# Side-chain requirements of a nanobody against an SCP domain

A site that mixes nonpolar and charged groups poses a problem of balance: a binder must cover the former without stripping water from the latter and leaving them unpaired. The site examined here, on an SCP domain-containing protein from *Gaeumannomyces tritici*, spanned helices, a strand and a loop, and placed leucine and methionine side chains among glutamate, lysine and histidine.

Target sequence: MHLPSLAVTLALLAGAAQALTPDQQKALDAHNQARKDPTLKQKRGDLSWDAGLEADAAAYARVLASKDGNLEHAKDRNDAGENLYMSFGGPGGNLFLDASNAFIGEKKLYVPACPPISMNNPAEQQAFMGYGHYTQCVWPSTSKVGMASAVSKSGKHYVVARYRPSGNMMGQSAC

Starting nanobody sequence: QVQLQESGGGLVQPGGSLRLSCAASGTDFDLAYMGWYRQAPGKERELVASITISGFQFYAESVEGRFTISRDNVKNTLYLQMNSLKPEDTAMYYCRDFVSKSWGQGTQVTVSS

The two are predicted to dock like this:
Amino acid sequence: MHLPSLAVTLALLAGAAQALTPDQQKALDAHNQARKDPTLKQKRGDLSWDAGLEADAAAYARVLASKDGNLEHAKDRNDAGENLYMSFGGPGGNLFLDASNAFIGEKKLYVPACPPISMNNPAEQQAFMGYGHYTQCVWPSTSKVGMASAVSKSGKHYVVARYRPSGNMMGQSAC
Amino acid sequence: QVQLQESGGGLVQPGGSLRLSCAASGTDFDLAYMGWYRQAPGKERELVASITISGFQFYAESVEGRFTISRDNVKNTLYLQMNSLKPEDTAMYYCRDFVSKSWGQGTQVTVSS
């Protein structure tokens, strides 16, 4: 009697996308609610969560946490957009939502003027630092987001968000 | 109406430390973008440090490594910890809310031997 060759699908389960945590889902929902703002005239779709962007965000969050210092954008983002957030730890359980609300709250510094992205002088650079997280969150052509965090030795919580396609194109408006 | 009130200035010897506070009211401090300016006699008002809504900190080159900006969103208070003070740091220090464009009345810092 021949043993049946069970094709055990050893490579079989391509890693199924993990379900989002509640905090990840709240952060995604906050982004997508901001993207539905009727005062923003350009067409834009919802973002979807991207595991590759999340993995890249996790790697950089660990770099920031190991330095335990000020926020600093990564030099190599593999053409992704990047938003950064830091808080001292309270045990919130809503860290990604809190970061997302901070990004989206920069709307106050961008709307209704909706200027084209510009950084040609120090005043424009300072302005962009005030609103640039919001404009990335709502960027019309951006379709993917991934977020991760790490905690430093001093208790700083670093949140990295990566976006693809990257937003904040010079000379264009997010509105 | 946004109101900003600075405190913590005073007379200190070179090498000393001070901590400035700015109590804010009439603003959503969780979503505030704020900074410290200073004005020495006969000089223009200059940005010393700022902190964005997401927590990016910026410092003038003349104070980097010596001053630390921070905020407490529970107390609605912006801070400037000033260490290794020099006579050149003598100025009136002002709190600014970039969203409302409001200024405080200022607090005097005097560094003198």

Residues were numbered sequentially along each chain, without an antibody numbering scheme. All structures and binding effects described here were computed rather than measured, and remain predictions however plausible they seem.

In the starting model, the nanobody's second binding loop (CDR2, residues 52 to 58 at this interface) met the target's strand at Leu84 to Met86 and the surrounding surface. Tyr33 in CDR1 and Val99 in CDR3 both rested on the target's helical Leu109. Each variant was built on and compared with the baseline, the best design up to that point.

## F98Y

Taken alone, the F98Y variant was predicted to bind less tightly than the baseline. Phe98 in CDR3 had only grazed the target's Leu109 and Gln126, yet adding a hydroxyl left no reliable model of the complex. Such marginal contacts did not explain the loss.

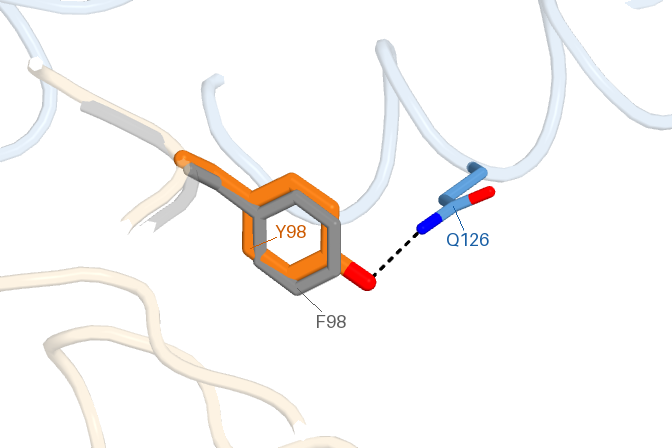
F98Y is shown with target Gln126, with the old side chain gray, the new one orange and target residues blue, as in all close-ups. Here and below, any dashes link polar atoms that lie close in one sampled model; the text follows the consensus of the predictions, so the two can differ.

## G55F and F56Y

When G55F and F56Y were introduced into the baseline, predicted binding was greatly weakened. Gly55 had lain lightly against the target's Asn70, Leu71 and Met86, while Phe56 packed among Leu71, His73, Leu84, Met129 and His133. The variant could not be placed with confidence. Crowding at position 55 or burial of a hydroxyl at 56 could have been responsible.

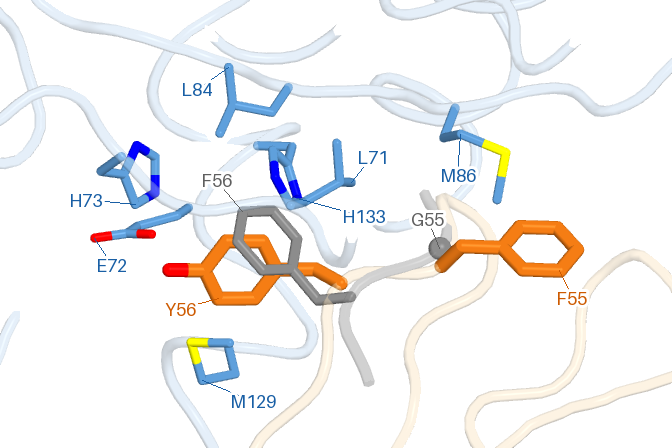
G55F and F56Y are shown with target Leu71, His73, Leu84, Met86, Met129 and His133.

## Y33L

When introduced into this binder, Y33L impaired predicted binding. Tyr33 had rested on the target's Leu109 and Gly130, and no dependable pose emerged with leucine. Glycine leaves an open patch on a helix, which a flat ring may cover better than a shorter, branched side chain.

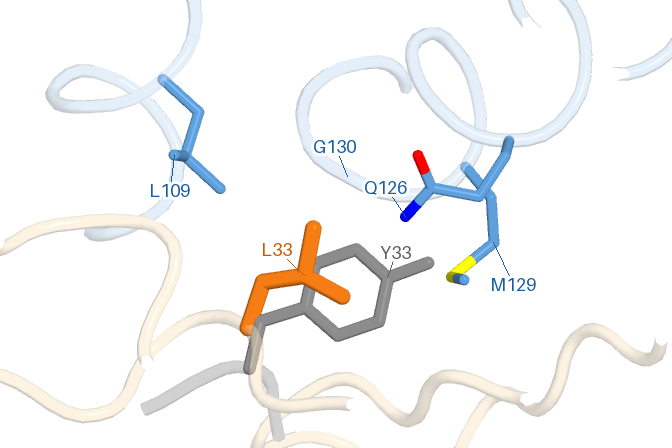
Y33L is shown with target Leu109, Gln126, Met129 and Gly130.

## S54A

The S54A variant was expected to hold the target less tightly than the baseline. Ser54 had hydrogen-bonded to the backbone of the target's Leu84, packed against Tyr85 and Phe103, and paired its own backbone with that of Met86. With alanine the pose became uncertain, suggesting that the hydroxyl helped to position CDR2 along the strand.

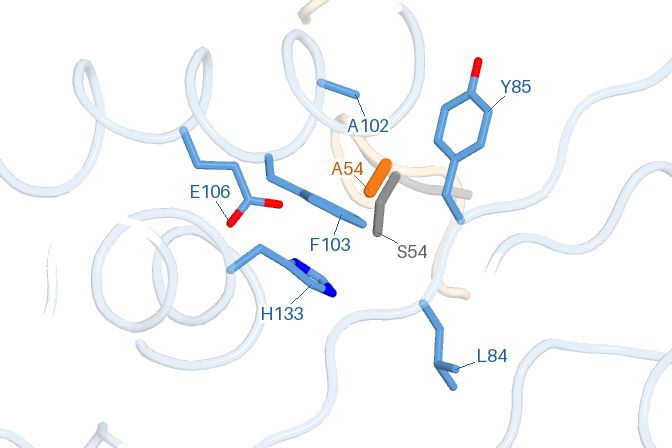
S54A is shown with target Leu84, Tyr85, Phe103 and Glu106.

## I53H and F56K

With I53H and F56K in the baseline, modelled binding was much weaker. Ile53 had packed on the target's helical Ala102 and Glu106, and Phe56 had filled the pocket around Leu71, Leu84 and Met129. No convincing complex formed. Both mutations replaced nonpolar packing groups with polar ones, which are costly to bury, but their effects could not be separated.

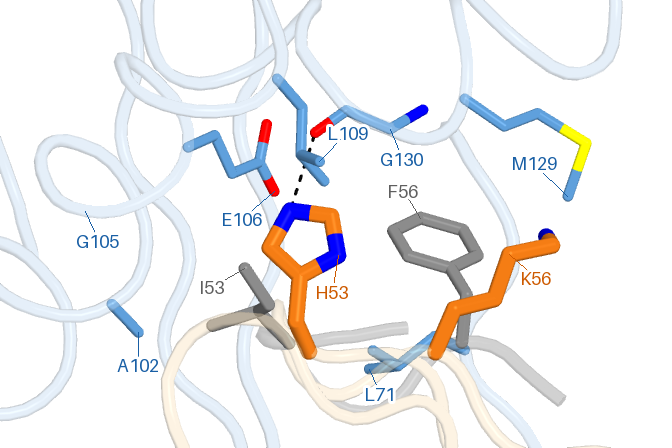
I53H and F56K are shown with target Leu71, Ala102, Glu106 and Met129.

## S54W

In this binder, S54W severely impaired predicted binding. The serine's contacts with the target's strand gave way to a pose too uncertain to interpret. An indole probably could not fit beside the target's Tyr85 and Phe103 while the backbone stayed paired with Met86.

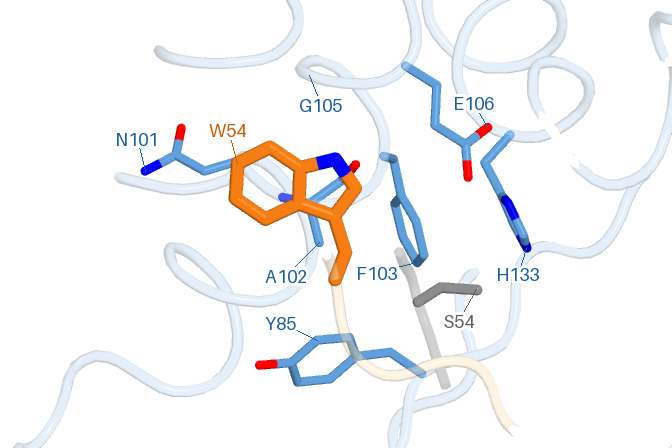
S54W is shown with target Tyr85, Ala102, Phe103 and Glu106.

## L31P and S54D

The variant carrying L31P and S54D was predicted to bind far less tightly than the baseline, and had no well-defined pose. Leu31 in CDR1 had only brushed the target helix between Asn101 and Lys108, but proline may have distorted the loop. Aspartate, for its part, would bring a negative charge close to the target's Glu106 and could not donate a hydrogen bond as Ser54 had.

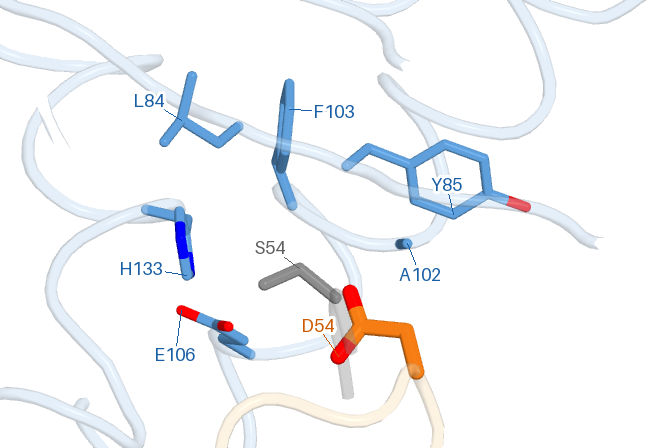
S54D is shown with target Leu84, Tyr85, Phe103 and Glu106.

## F29D

When F29D was introduced into the baseline, predicted binding was greatly improved. Phe29 in CDR1 had made no consistent contact, whereas Asp29 just reached the target's Lys108. Exchanging an unengaged hydrophobic ring for a carboxylate near a lysine plausibly helped, although so light a contact hardly explained the size of the gain.

The interface also shifted. Tyr33 gained packing on the target's Gln126 and Met129, and framework Leu47 reached Gln126. Meanwhile Ile53 left Glu106, and the hydrogen bonds from Ser54 to Leu84 and from the Gln57 backbone to Asn70 were lost. This variant became the baseline.

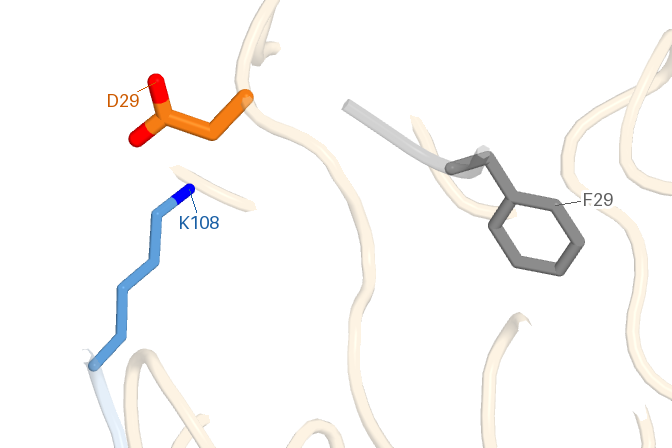
F29D is shown with target Lys108, with the Phe29 binder superimposed on the variant's pose.

## T52V and Q57T

Introduced together, T52V and Q57T impaired predicted binding. Thr52 had skimmed the target's Glu106 and Met129, and valine added only faint contact with Gly130 and His133. Gln57 had packed on and hydrogen-bonded to the target's Asn70, which the shorter threonine scarcely reached. Neighboring Phe58 also lost its packing on Gln125 and Gln126. The missing amide was a plausible cause, though it was not tested separately.

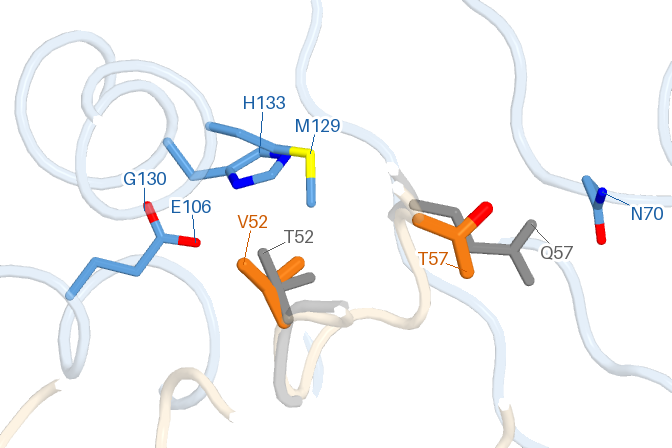
T52V and Q57T are shown with target Asn70, Glu106, Met129 and His133.

## F58N

Taken alone, the F58N variant was computed to bind far less tightly than the baseline. Phe58 had spread across the target's Gln125, Gln126 and Met129, but asparagine retained only Met129. Tyr33 also lost a hydrogen bond to Gln126. The ring therefore seemed both to cover this helix and to steady the contacts beside it.

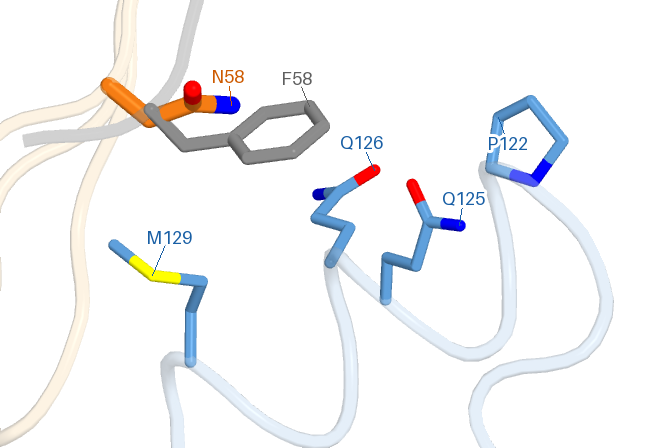
F58N is shown with target Pro122, Gln125, Gln126 and Met129.

## D30P

When D30P was placed in the baseline, predicted binding fell sharply and no credible pose remained. Asp30 had been in only slight contact with the target's Lys108. Proline removed a negative charge and a backbone NH while restricting CDR1, and any of these changes may have mattered.

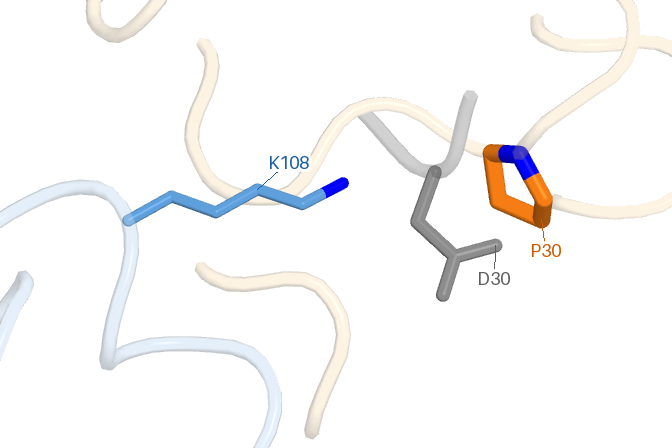
D30P is shown with target Lys108.

## F56W

When introduced into this binder, F56W strongly impaired predicted binding. Tryptophan kept the phenylalanine's contacts with the target's Leu71, His73, Leu84, Met129 and His133, and added Glu72, while Phe58 lost Gln125. The larger ring may have strained the fit of CDR2. Touching more of the target did not make a better design.

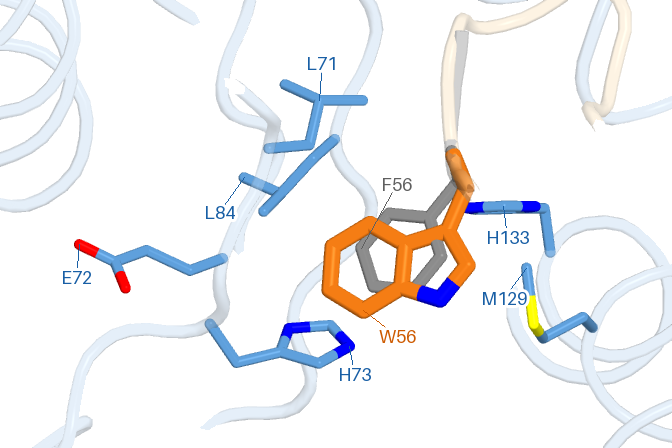
F56W is shown with target Leu71, Glu72, His73, Leu84, Met129 and His133.

## S54K and F98I

The variant with S54K and F98I was expected to bind much less tightly than the baseline. Ser54 had packed on the target's Tyr85 and paired with the Met86 backbone, and Phe98 had come to rest on Gln126. The new complex could not be modelled reliably. A long, charged lysine was probably hard to accommodate at the strand, but loss of the CDR3 ring may also have contributed.

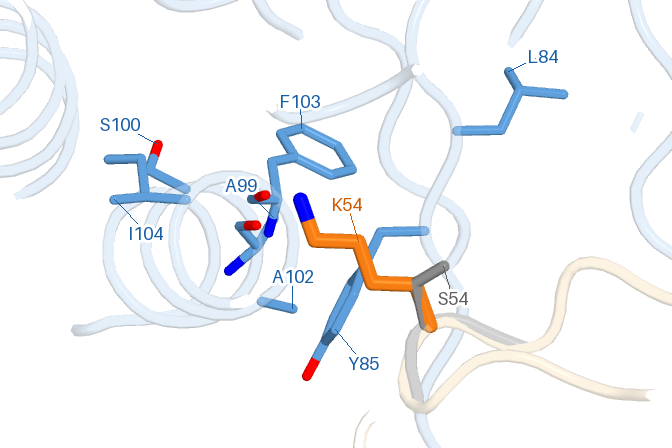
S54K is shown with target Leu84, Tyr85, Ala102 and Phe103, with the variant superimposed on the earlier design's pose.

## A32P and G55A

When A32P and G55A were introduced into the baseline, predicted binding was improved. Ala32 had only grazed the target's Gly105, whereas proline packed against it. Gly55 had lightly met Leu71, whereas alanine packed on Met86. Phe58 gave up Gln125. Both mutations added a little nonpolar surface and limited backbone freedom, which may have held the loops in a suitable shape. Neither could be credited alone, and both were carried forward.

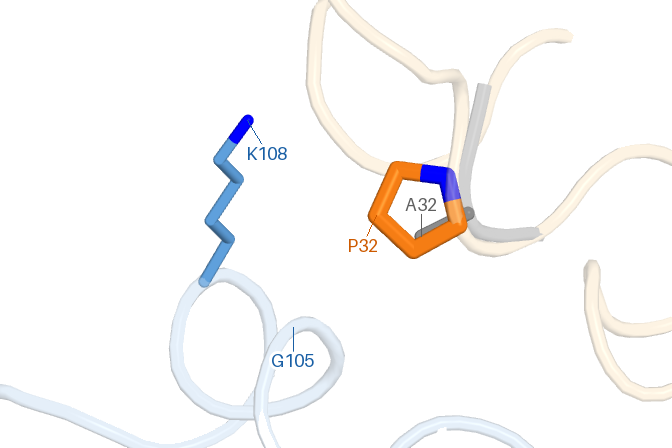
A32P is shown with target Gly105 and Lys108.

## D30Y and F58V

Together, D30Y and F58V severely impaired this binder's predicted binding. In place of the faint contact between Asp30 and the target's Lys108, Tyr30 packed on Gly105 and hydrogen-bonded to the backbone of Asn101 and Gly105. Val58, however, kept Met129 and lost Gln126, and Gln57 no longer packed on Asn70. The new bonds apparently did not offset losing the acid, the ring or both.

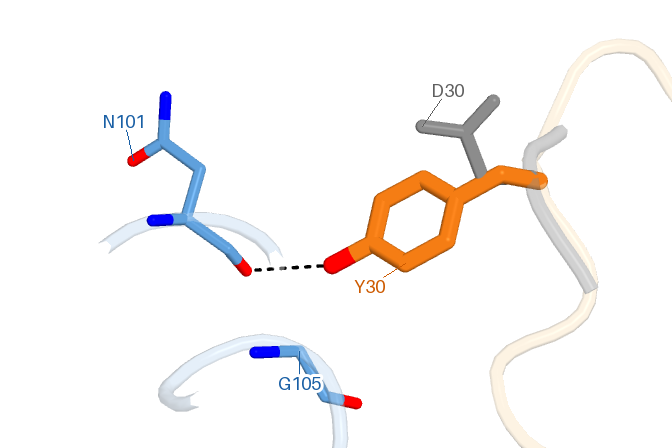
D30Y is shown with target Asn101 and Gly105.

## I53L and V99Y

The variant carrying I53L and V99Y was predicted to bind more tightly than the baseline. Leu53 packed on the target's Ala102 as isoleucine had, and Tyr99 kept the valine's partners, Lys108 and Leu109. Pro32 moved from Gly105 to Leu109, and Tyr33 lost a hydrogen bond to Gln126. A ring might cover the lysine's aliphatic stem and the leucine more fully, but the contacts did not establish which mutation helped. Both entered the baseline.

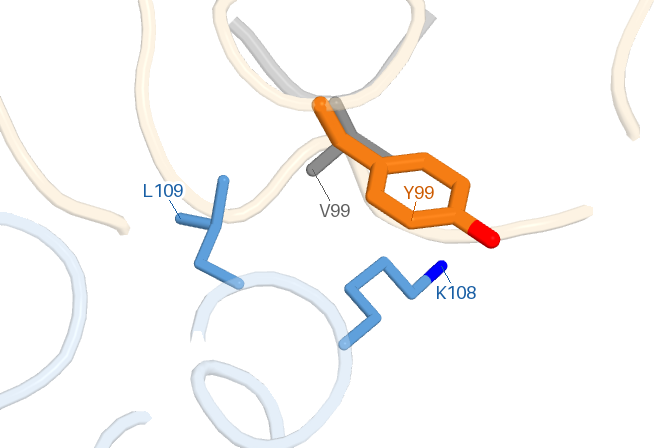
V99Y is shown with target Lys108 and Leu109.

## Y33M and F58I

When Y33M and F58I were introduced into the baseline, modelled binding was weakened. Met33 preserved the tyrosine's packing on the target's Leu109, Gln126, Met129 and Gly130, but lacked the hydrogen bond to the Gln126 backbone that Tyr33 made in this comparison. Ile58 packed on Met129 as phenylalanine had, and the binder's Ser50 gained a hydrogen bond to Gln126. Aliphatic chains thus reached the same residues, perhaps with a poorer fit than the rings.

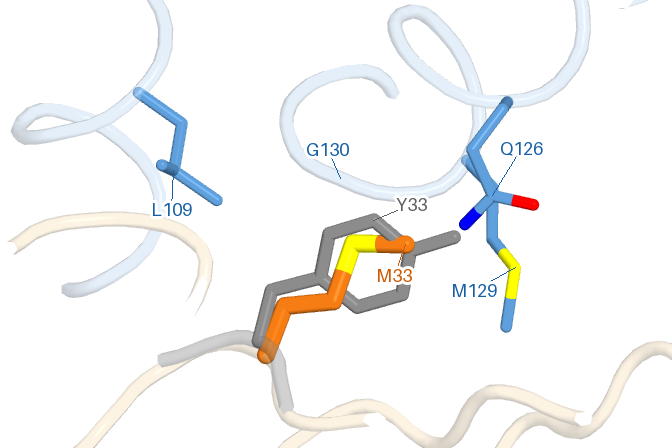
Y33M is shown with target Leu109, Gln126, Met129 and Gly130.

## The resulting design

The best design combined F29D, A32P, I53L, G55A and V99Y, and was predicted to bind far more tightly than the starting nanobody.

Final sequence: QVQLQESGGGLVQPGGSLRLSCAASGTDDDLPYMGWYRQAPGKERELVASITLSAFQFYAESVEGRFTISRDNVKNTLYLQMNSLKPEDTAMYYCRDFYSKSWGQGTQVTVSS

Its interface was modelled with confidence. Asp29 formed a salt bridge with the target's Lys108, which also hydrogen-bonded to the backbone of Asp30. The bonds from Ser54 to the Leu84 backbone and from Tyr33 to the Gln126 backbone, each absent from some intermediate models, were present.

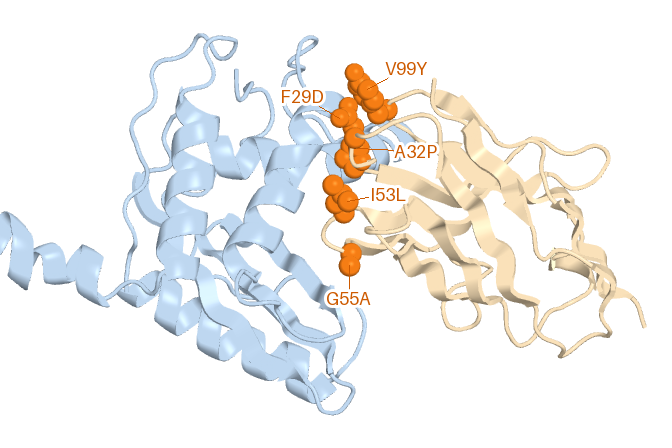
The whole final complex is shown with the target pale blue, the binder pale orange and the side chains that differ from the start as orange spheres.

## What the target asked of a binder

At the target's strand, the predictions favored a small hydroxyl-bearing residue at binder position 54 and a phenylalanine at 56, filling the pocket around Leu71, Leu84 and Met129. Over the helices, they favored aromatic rings at 33 and 58, with Phe98 against Gln126. Near Lys108 they favored aspartate at 29, the mutation behind the largest gain, and retention of Asp30.

Support for Pro32, Leu53, Ala55 and Tyr99, and for keeping Thr52 and Gln57, came only from paired mutations. It pointed to modest nonpolar packing at 32, 53 and 55, a ring over Lys108 and Leu109, and an amide long enough to reach Asn70.

The predictions argued against adding bulk at 54 or 56 and, less directly, against charge at either position. They also disfavored nonaromatic residues at 33 or 58, tyrosine at 98 and proline at 30. Additional contacts were no guarantee of improvement, and the fit of each side chain appeared to matter more.